# Editing a helical minibinder against a bacterial pyrophosphokinase

The target is 2-amino-4-hydroxy-6-hydroxymethyldihydropteridine pyrophosphokinase, an enzyme of bacterial folate synthesis. The site spans two of its helices and the adjoining loops, where exposed hydrophobic side chains lie among charged ones.

Target sequence: MFEFYLSLGSNLGDRLLNLRKAIKHLSLYKENNEEIIFIEEVSSVYESSPIPSSDQPNFFNIILRIKSKIEPIDLLDIIKIIELDFGRDLSHKNQPRIIDIDIIFVRYYENHILIEPNEYGGRLEVPHPRAHQRAFVLMPLLEIDSDIIHPLIHKTIKEIFINLEKQEILKLGSISY

Starting minibinder, 63 residues: MSEIKKLAEEFEKLFRELAAKYPEDFEDPEDYEKYLEDFSEIPEKLLKILRKIRKKEKEEEKK

In silico complex, binder last:
Amino acid sequence: MFEFYLSLGSNLGDRLLNLRKAIKHLSLYKENNEEIIFIEEVSSVYESSPIPSSDQPNFFNIILRIKSKIEPIDLLDIIKIIELDFGRDLSHKNQPRIIDIDIIFVRYYENHILIEPNEYGGRLEVPHPRAHQRAFVLMPLLEIDSDIIHPLIHKTIKEIFINLEKQEILKLGSISY
Amino acid sequence: MSEIKKLAEEFEKLFRELAAKYPEDFEDPEDYEKYLEDFSEIPEKLLKILRKIRKKEKEEEKK
Repeated sequence: MFEFYLSLGSNLGDRLLNLRKAIKHLSLYKENNEEIIFIEEVSSVYESSPIPSSDQPNFFNIILRIKSKIEPIDLLDIIKIIELDFGRDLSHKNQPRIIDIDIIFVRYYENHILIEPNEYGGRLEVPHPRAHQRAFVLMPLLEIDSDIIHPLIHKTIKEIFINLEKQEILKLGSISY
Repeated sequence: MSEIKKLAEEFEKLFRELAAKYPEDFEDPEDYEKYLEDFSEIPEKLLKILRKIRKKEKEEEKK
């Protein structure tokens, strides 16, 4: 089975409810009437300011660790379908997104999978190319797996976070789904 | 018809059917659970088409 680390964020409407809905969408995915995606770990909710700074609302962010036999590119397509479901009633240009779901890391039997940008026409890059610069990814990730090593930087997430420029972020609490 | 056009048509059909059944925001948790169950079949149907598109693209890149 693959192990995926997903970053979920919401800055529009009931942000906590949107995160709960997104977790449920993922967990209810089936192939041939069988559950395929298993939620292994859910971080606390964190509140963060938009990056880059803007007049948009603050985000609520979580990290999910999931297990699945699904291939990373197929999971990306499922994620995009789920994101479209959240946004189909919004027709305004340059609006805040209701939900963002990003693949951060992929592991297979605890070995990191690397996916280069040109493999899928720029659609998927693993590790996520900017995760190591984002406190709203690193802090929840530290909560659920403090020992994980970034496979391209060759440092623990803790080492990366300690050297990160300060960003506005606040731990809020646990989430039920 | 092309696989991309088939994807667009299937996507619009499936989400239109879902929207017709669930036209507004949910106030009742049970209505949202029904929505999620009906939604849960859509990603697999669309993914089958998407896999065909990716397979064709990979074959064209080898040429």

Most starting contacts come from the binder's second helix, which runs along the site from Tyr32 to Arg54, while its first helix contributes Phe11 and Phe15. Each candidate is made from, and compared with, the template, meaning the best design so far. All structures and changes in binding are computed predictions, unconfirmed by measurement.

## 1. E44V and R54H

With E44V and R54H, both in the second helix, the modelled interaction gets much weaker. In the template, Glu44 rests against target Tyr29 and Glu31 and hydrogen-bonds to the backbone of Asn32, while binder Arg54 forms salt bridges with target Asp74 and Asp77. Valine has no polar group and histidine is short and mostly neutral, so either could be responsible. The candidate cannot be placed reliably on the target.

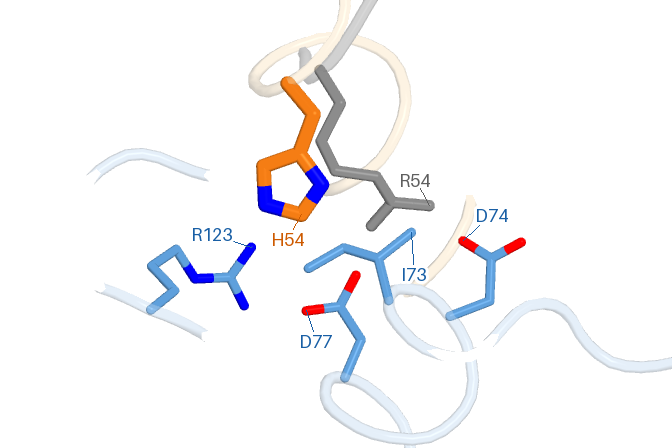
R54H near target Ile73, Asp74, Asp77 and Arg123, with the old side chain in gray, the new one in orange and target residues in blue. Dashes in these pictures mark polar contacts in a single prediction; some don't hold up in repeat predictions, and the text doesn't count them.

## 2. Y22R

Y22R, in the loop between the binder's helices, makes the modelled interaction stronger. The tyrosine only grazes target Arg88, whereas the arginine lies against target Asp85 and hydrogen-bonds to its backbone. A flexible, positive donor plausibly suits this acidic helix end. Binder Phe11, Phe15 and Phe26 also gain contacts, although Tyr35 and Phe39 lose some packing. The edit joins the template.

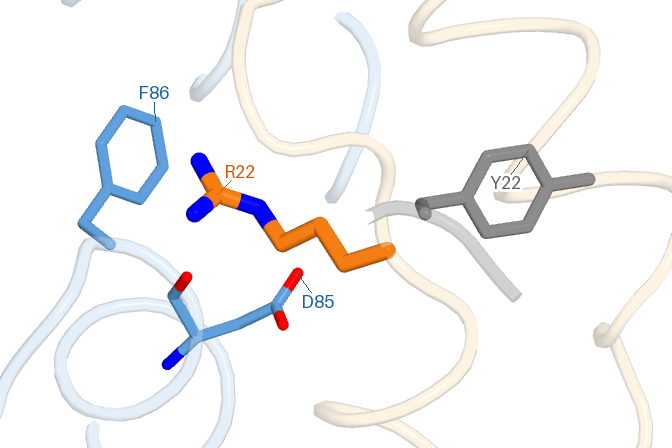
Y22R beside target Asp85 and Phe86.

## 3. S40P and L46D

Pairing S40P with L46D in the second helix greatly weakens the modelled interaction, and no dependable pose emerges. In the template, Ser40 brushes target Lys30 and Leu46 covers target Ile81. Proline may disturb the helix, and aspartate would put a charge against a hydrocarbon surface, but their effects cannot be separated.

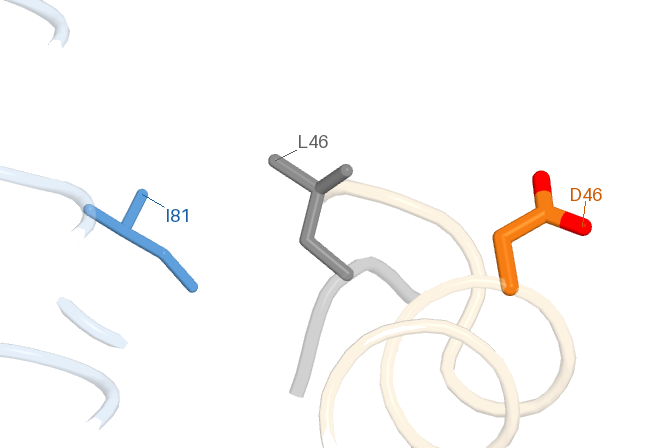
L46D near target Ile81, with the candidate laid onto the template's pose.

## 4. P23S and Y35H

With P23S in the loop and Y35H in the second helix, the modelled interaction gets stronger. Binder Pro23 has no lasting contact, but Ser23 sits against target Phe86 and hydrogen-bonds through its backbone to target Lys21. Binder His35 gives up the tyrosine's hydrogen bond to target Asp85, and binder Arg22 loses its bond to that residue's backbone.

Removing the proline may let the loop settle closer, though neither edit is tested alone. Both are carried forward alongside Y22R.

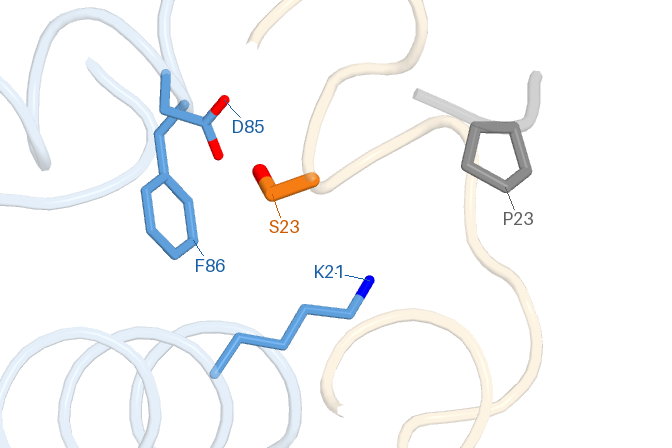
P23S with target Lys21, Asp85 and Phe86, the old binder overlaid on the new pose.

## 5. F39W

The second-helix edit F39W leaves the modelled interaction much weaker. Binder Phe39 has no persistent contact in this template, while tryptophan reaches target His25, Leu28, Ile81 and Ile82 and hydrogen-bonds to the His25 backbone. However, binder Ser23 lets go of target Lys21 and Phe86, and binder Pro29 leaves target Leu17. The larger ring may win local contacts at the expense of the fit around the loop.

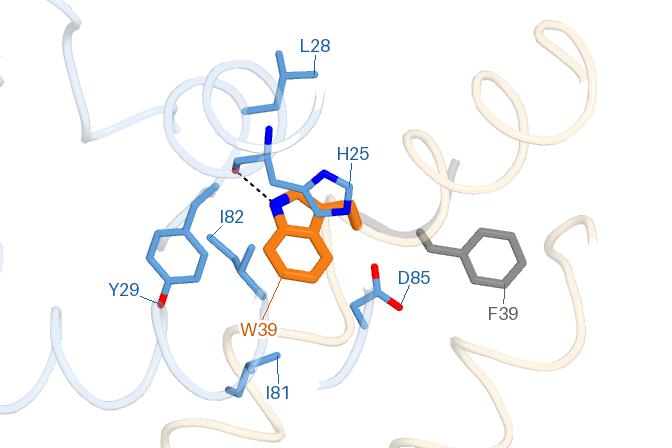
F39W among target His25, Leu28, Tyr29, Ile81, Ile82 and Asp85.

## 6. L36Y and L46F

When L36Y and L46F turn two second-helix leucines aromatic, the modelled interaction becomes far weaker. The template's Leu36 nestles against target His25 and Leu28, and its Leu46 against target Ile81. Rigid rings may be too bulky for one or both places, but the candidate has no trustworthy pose in which to check.

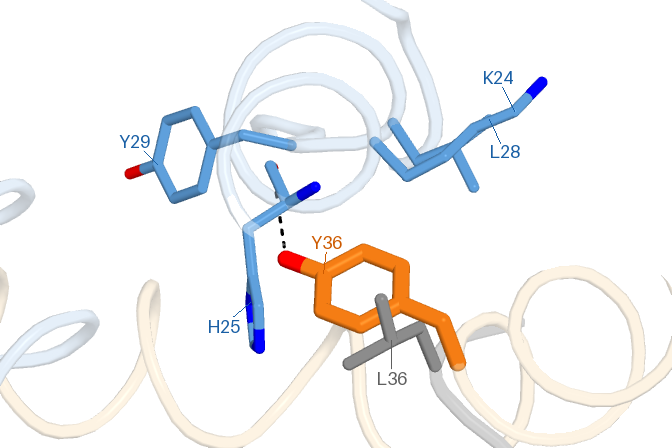
L36Y next to target Lys24, His25, Leu28 and Tyr29.

## 7. S40E

S40E alone makes the modelled interaction much weaker. The template's Ser40 now rests against target Lys30, so a glutamate might seem a natural partner, yet the candidate finds no convincing placement. The position may lack room for a longer, charged side chain.

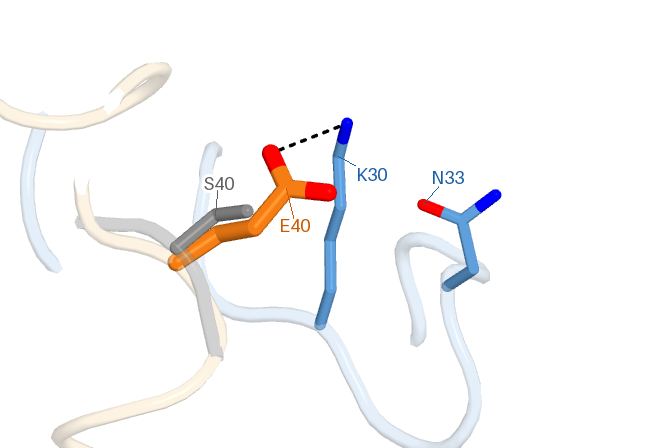
S40E beside target Lys30 and Asn33.

## 8. E44M and L46Y

The candidate carrying E44M and L46Y has a far weaker modelled interaction and an uncertain pose. Methionine cannot reproduce the glutamate's hydrogen bond to the backbone of target Asn32, and tyrosine brings bulk and a hydroxyl to where leucine meets target Ile81. Either change could account for the loss.

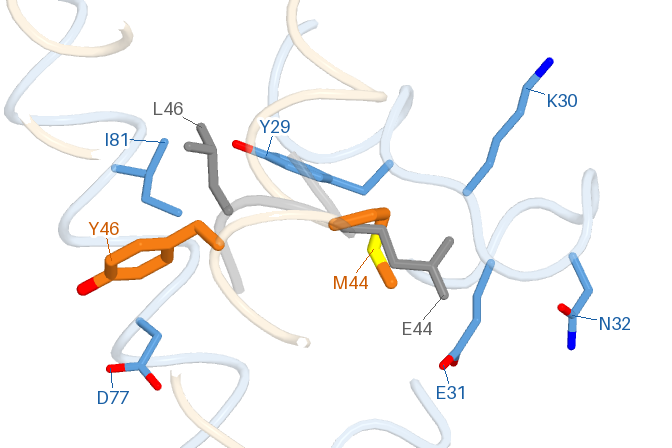
E44M and L46Y with target Tyr29, Glu31, Asn32, Asp77 and Ile81.

## 9. S40G and P43A

Together, S40G and P43A, a helical turn apart, weaken the modelled interaction sharply. Glycine loses the serine's contact with target Lys30, while alanine keeps the proline's contact with target Tyr29. Binder His35 and Phe39 gain contacts, but binder Phe11 leaves target Ile81 and Leu84, and binder Phe15 leaves target Asp85. This suggests a shift in seating that costs the first helix its hold.

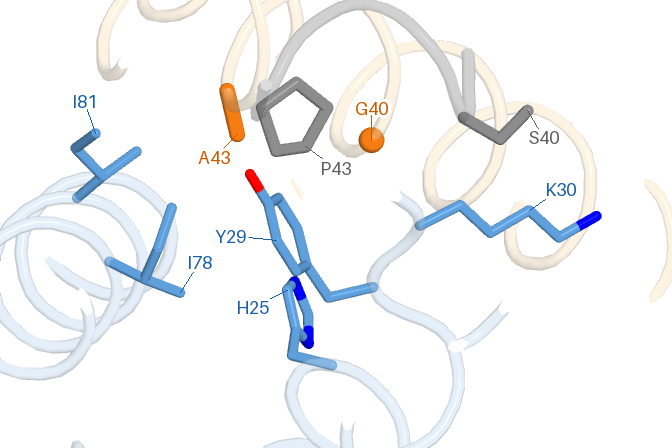
P43A and S40G near target His25, Tyr29, Lys30, Ile78 and Ile81.

## 10. E44R

Reversing a charge with E44R gives a much weaker modelled interaction. Binder Glu44 lies close to target Glu31, so arginine could in principle relieve a repulsion, but no reliable pose results. The glutamate's fit against target Tyr29 and its bond to the Asn32 backbone probably matter more than the neighbouring like charge.

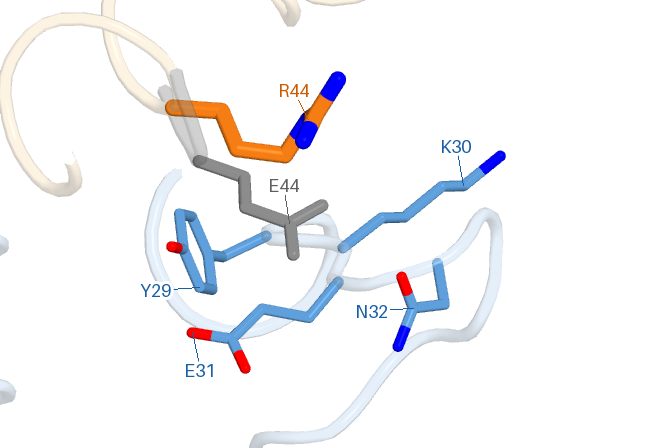
E44R alongside target Tyr29, Lys30, Glu31 and Asn32.

## 11. P43L

With P43L, the modelled interaction gets weaker. Leucine keeps the proline's contact with target Tyr29 and adds Ile78 and Ile81. Meanwhile binder Phe11, Phe15 and Ser23 lose packing with target Leu84, Asp85 and Phe86, respectively. Although leucine usually suits a helix better, this proline may help shape the binder so that its distant contacts fit.

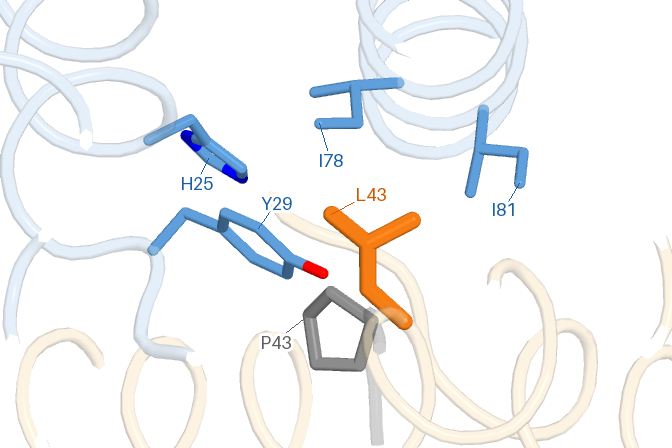
P43L among target His25, Tyr29, Ile78 and Ile81.

## 12. F15N

In the first helix, F15N makes the modelled interaction far weaker. The phenylalanine lies across target Leu84 and Asp85, a surface that a small, polar asparagine is unlikely to cover. The candidate's placement is too uncertain to describe new contacts.

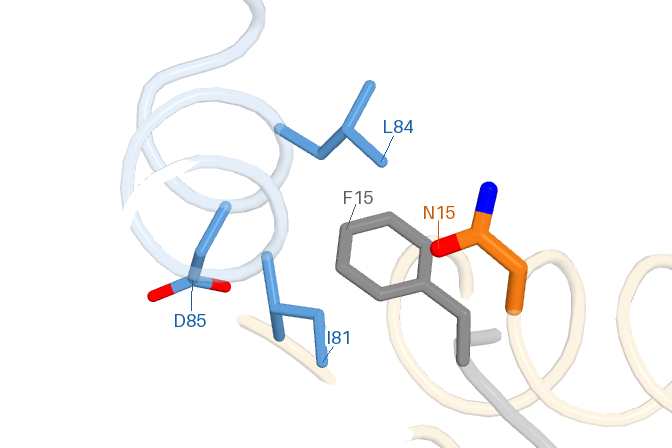
F15N near target Ile81, Leu84 and Asp85.

## 13. F11M

One turn away, F11M also weakens the modelled interaction greatly. The ring sits on target Ile81 and Leu84, whereas methionine holds no consistent contact, and binder Leu50 comes off target Ile81 too. Hydrophobicity alone seems insufficient here without the ring's broad, rigid shape.

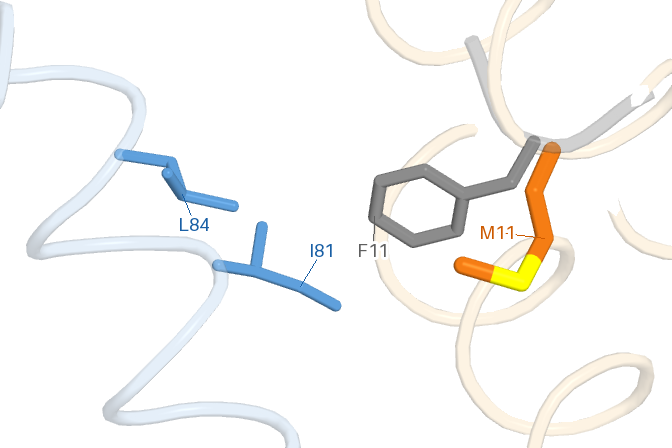
F11M beside target Ile81 and Leu84.

## 14. R22E

After the loop edit R22E, the modelled interaction is much weaker. The template's Arg22 only skims target Asp85 and Gly87, but glutamate makes no stable contact at all, and binder Ser23 loses target Lys21 and Phe86. Repulsion from target Asp85 may push the loop away.

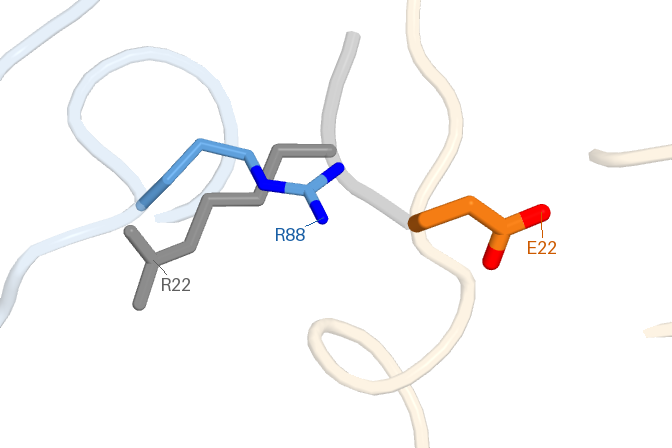
R22E near target Arg88, with the old binder superposed on the new pose.

## 15. E24Q

E24Q, also in the loop, makes the modelled interaction stronger. The glutamate only brushes target Lys21, Phe86 and Ile98, while glutamine hydrogen-bonds to target Asn18 and settles against Ile98. A neutral amide can donate a hydrogen bond and is easier to shield from water beside a hydrophobic residue, which may explain the gain. The edit enters the template.

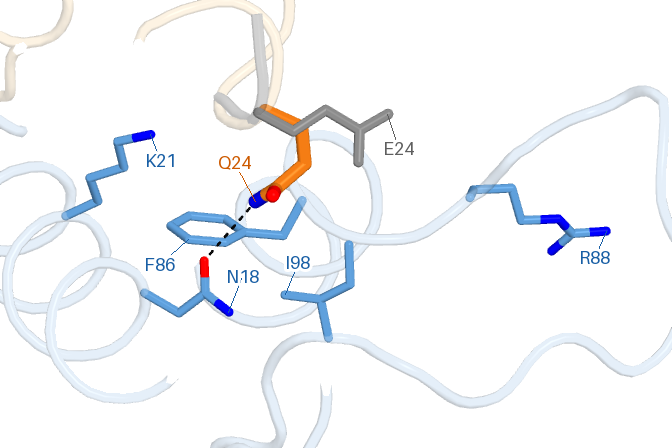
E24Q among target Asn18, Lys21, Phe86, Arg88 and Ile98.

## 16. F15L

On this template, F15L produces a much weaker modelled interaction. Leucine still touches target Leu84 but no longer Asp85. Binder Ser23 also loses the backbone hydrogen bonding it now has with target Asp85, and binder Gln24 slips off target Ile98. As with asparagine, the missing ring seems to matter, perhaps because it also helps seat the loop.

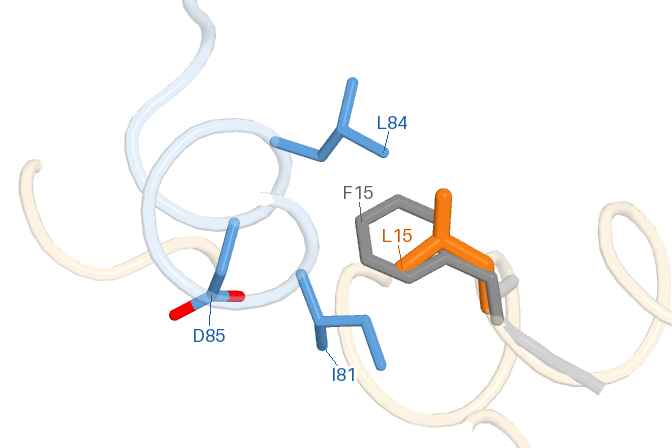
F15L with target Ile81, Leu84 and Asp85.

## 17. S40G

Made by itself, S40G leaves the modelled interaction far weaker. The serine's packing against target Lys30 dwindles to a light touch, a change too small to explain the result. Glycine may also loosen the helix.

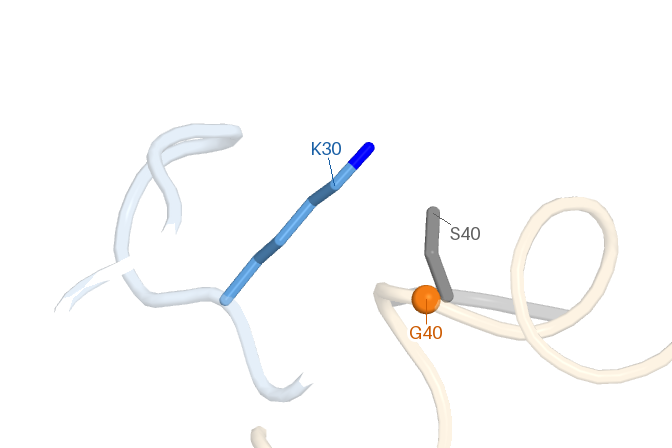
S40G next to target Lys30.

## The resulting design

The best design is candidate 15, which carries Y22R, P23S, E24Q and Y35H. Its modelled interaction is much stronger than the starting design's, and its interface is predicted with confidence.

Final sequence: MSEIKKLAEEFEKLFRELAAKRSQDFEDPEDYEKHLEDFSEIPEKLLKILRKIRKKEKEEEKK

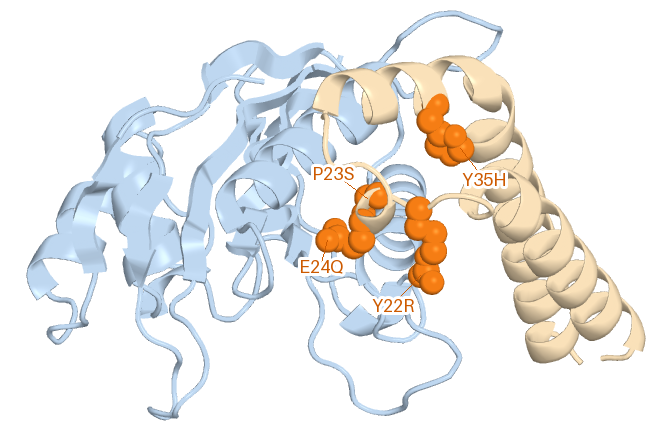
The whole final complex, with the target in pale blue, the binder in pale orange and side chains that differ from the start as orange spheres.

## What this target wants from a binder

The predictions favor a binder loop rich in hydrogen bonds, and every gain involves an edit there. In the final model, binder Arg22 bonds to the target backbone at Leu84 and Arg88, the backbone of binder Ser23 engages target Lys21 and Asp85, and binder Gln24 reaches target Asn18. Glutamate is disfavored at both 22 and 24.

On the first helix, they favor phenylalanine at 11 and 15, covering target Ile81, Leu84 and Asp85. On the second, they favor keeping a small serine at 40, proline at 43 and glutamate at 44, facing the target loop from Tyr29 to Asn32. Binder leucines 36, 46, 47 and 50 supply packing, and binder Arg51 and Arg54 meet the acidic patch of target Asp74 and Asp77, although none of these is edited alone.

The predictions argue against trimming the first helix's rings, putting glycine or glutamate at 40, and enlarging 39 or 43. At those last two positions, extra local packing comes with lost contacts elsewhere and weaker predicted binding, so an edit is best judged by how the whole binder sits.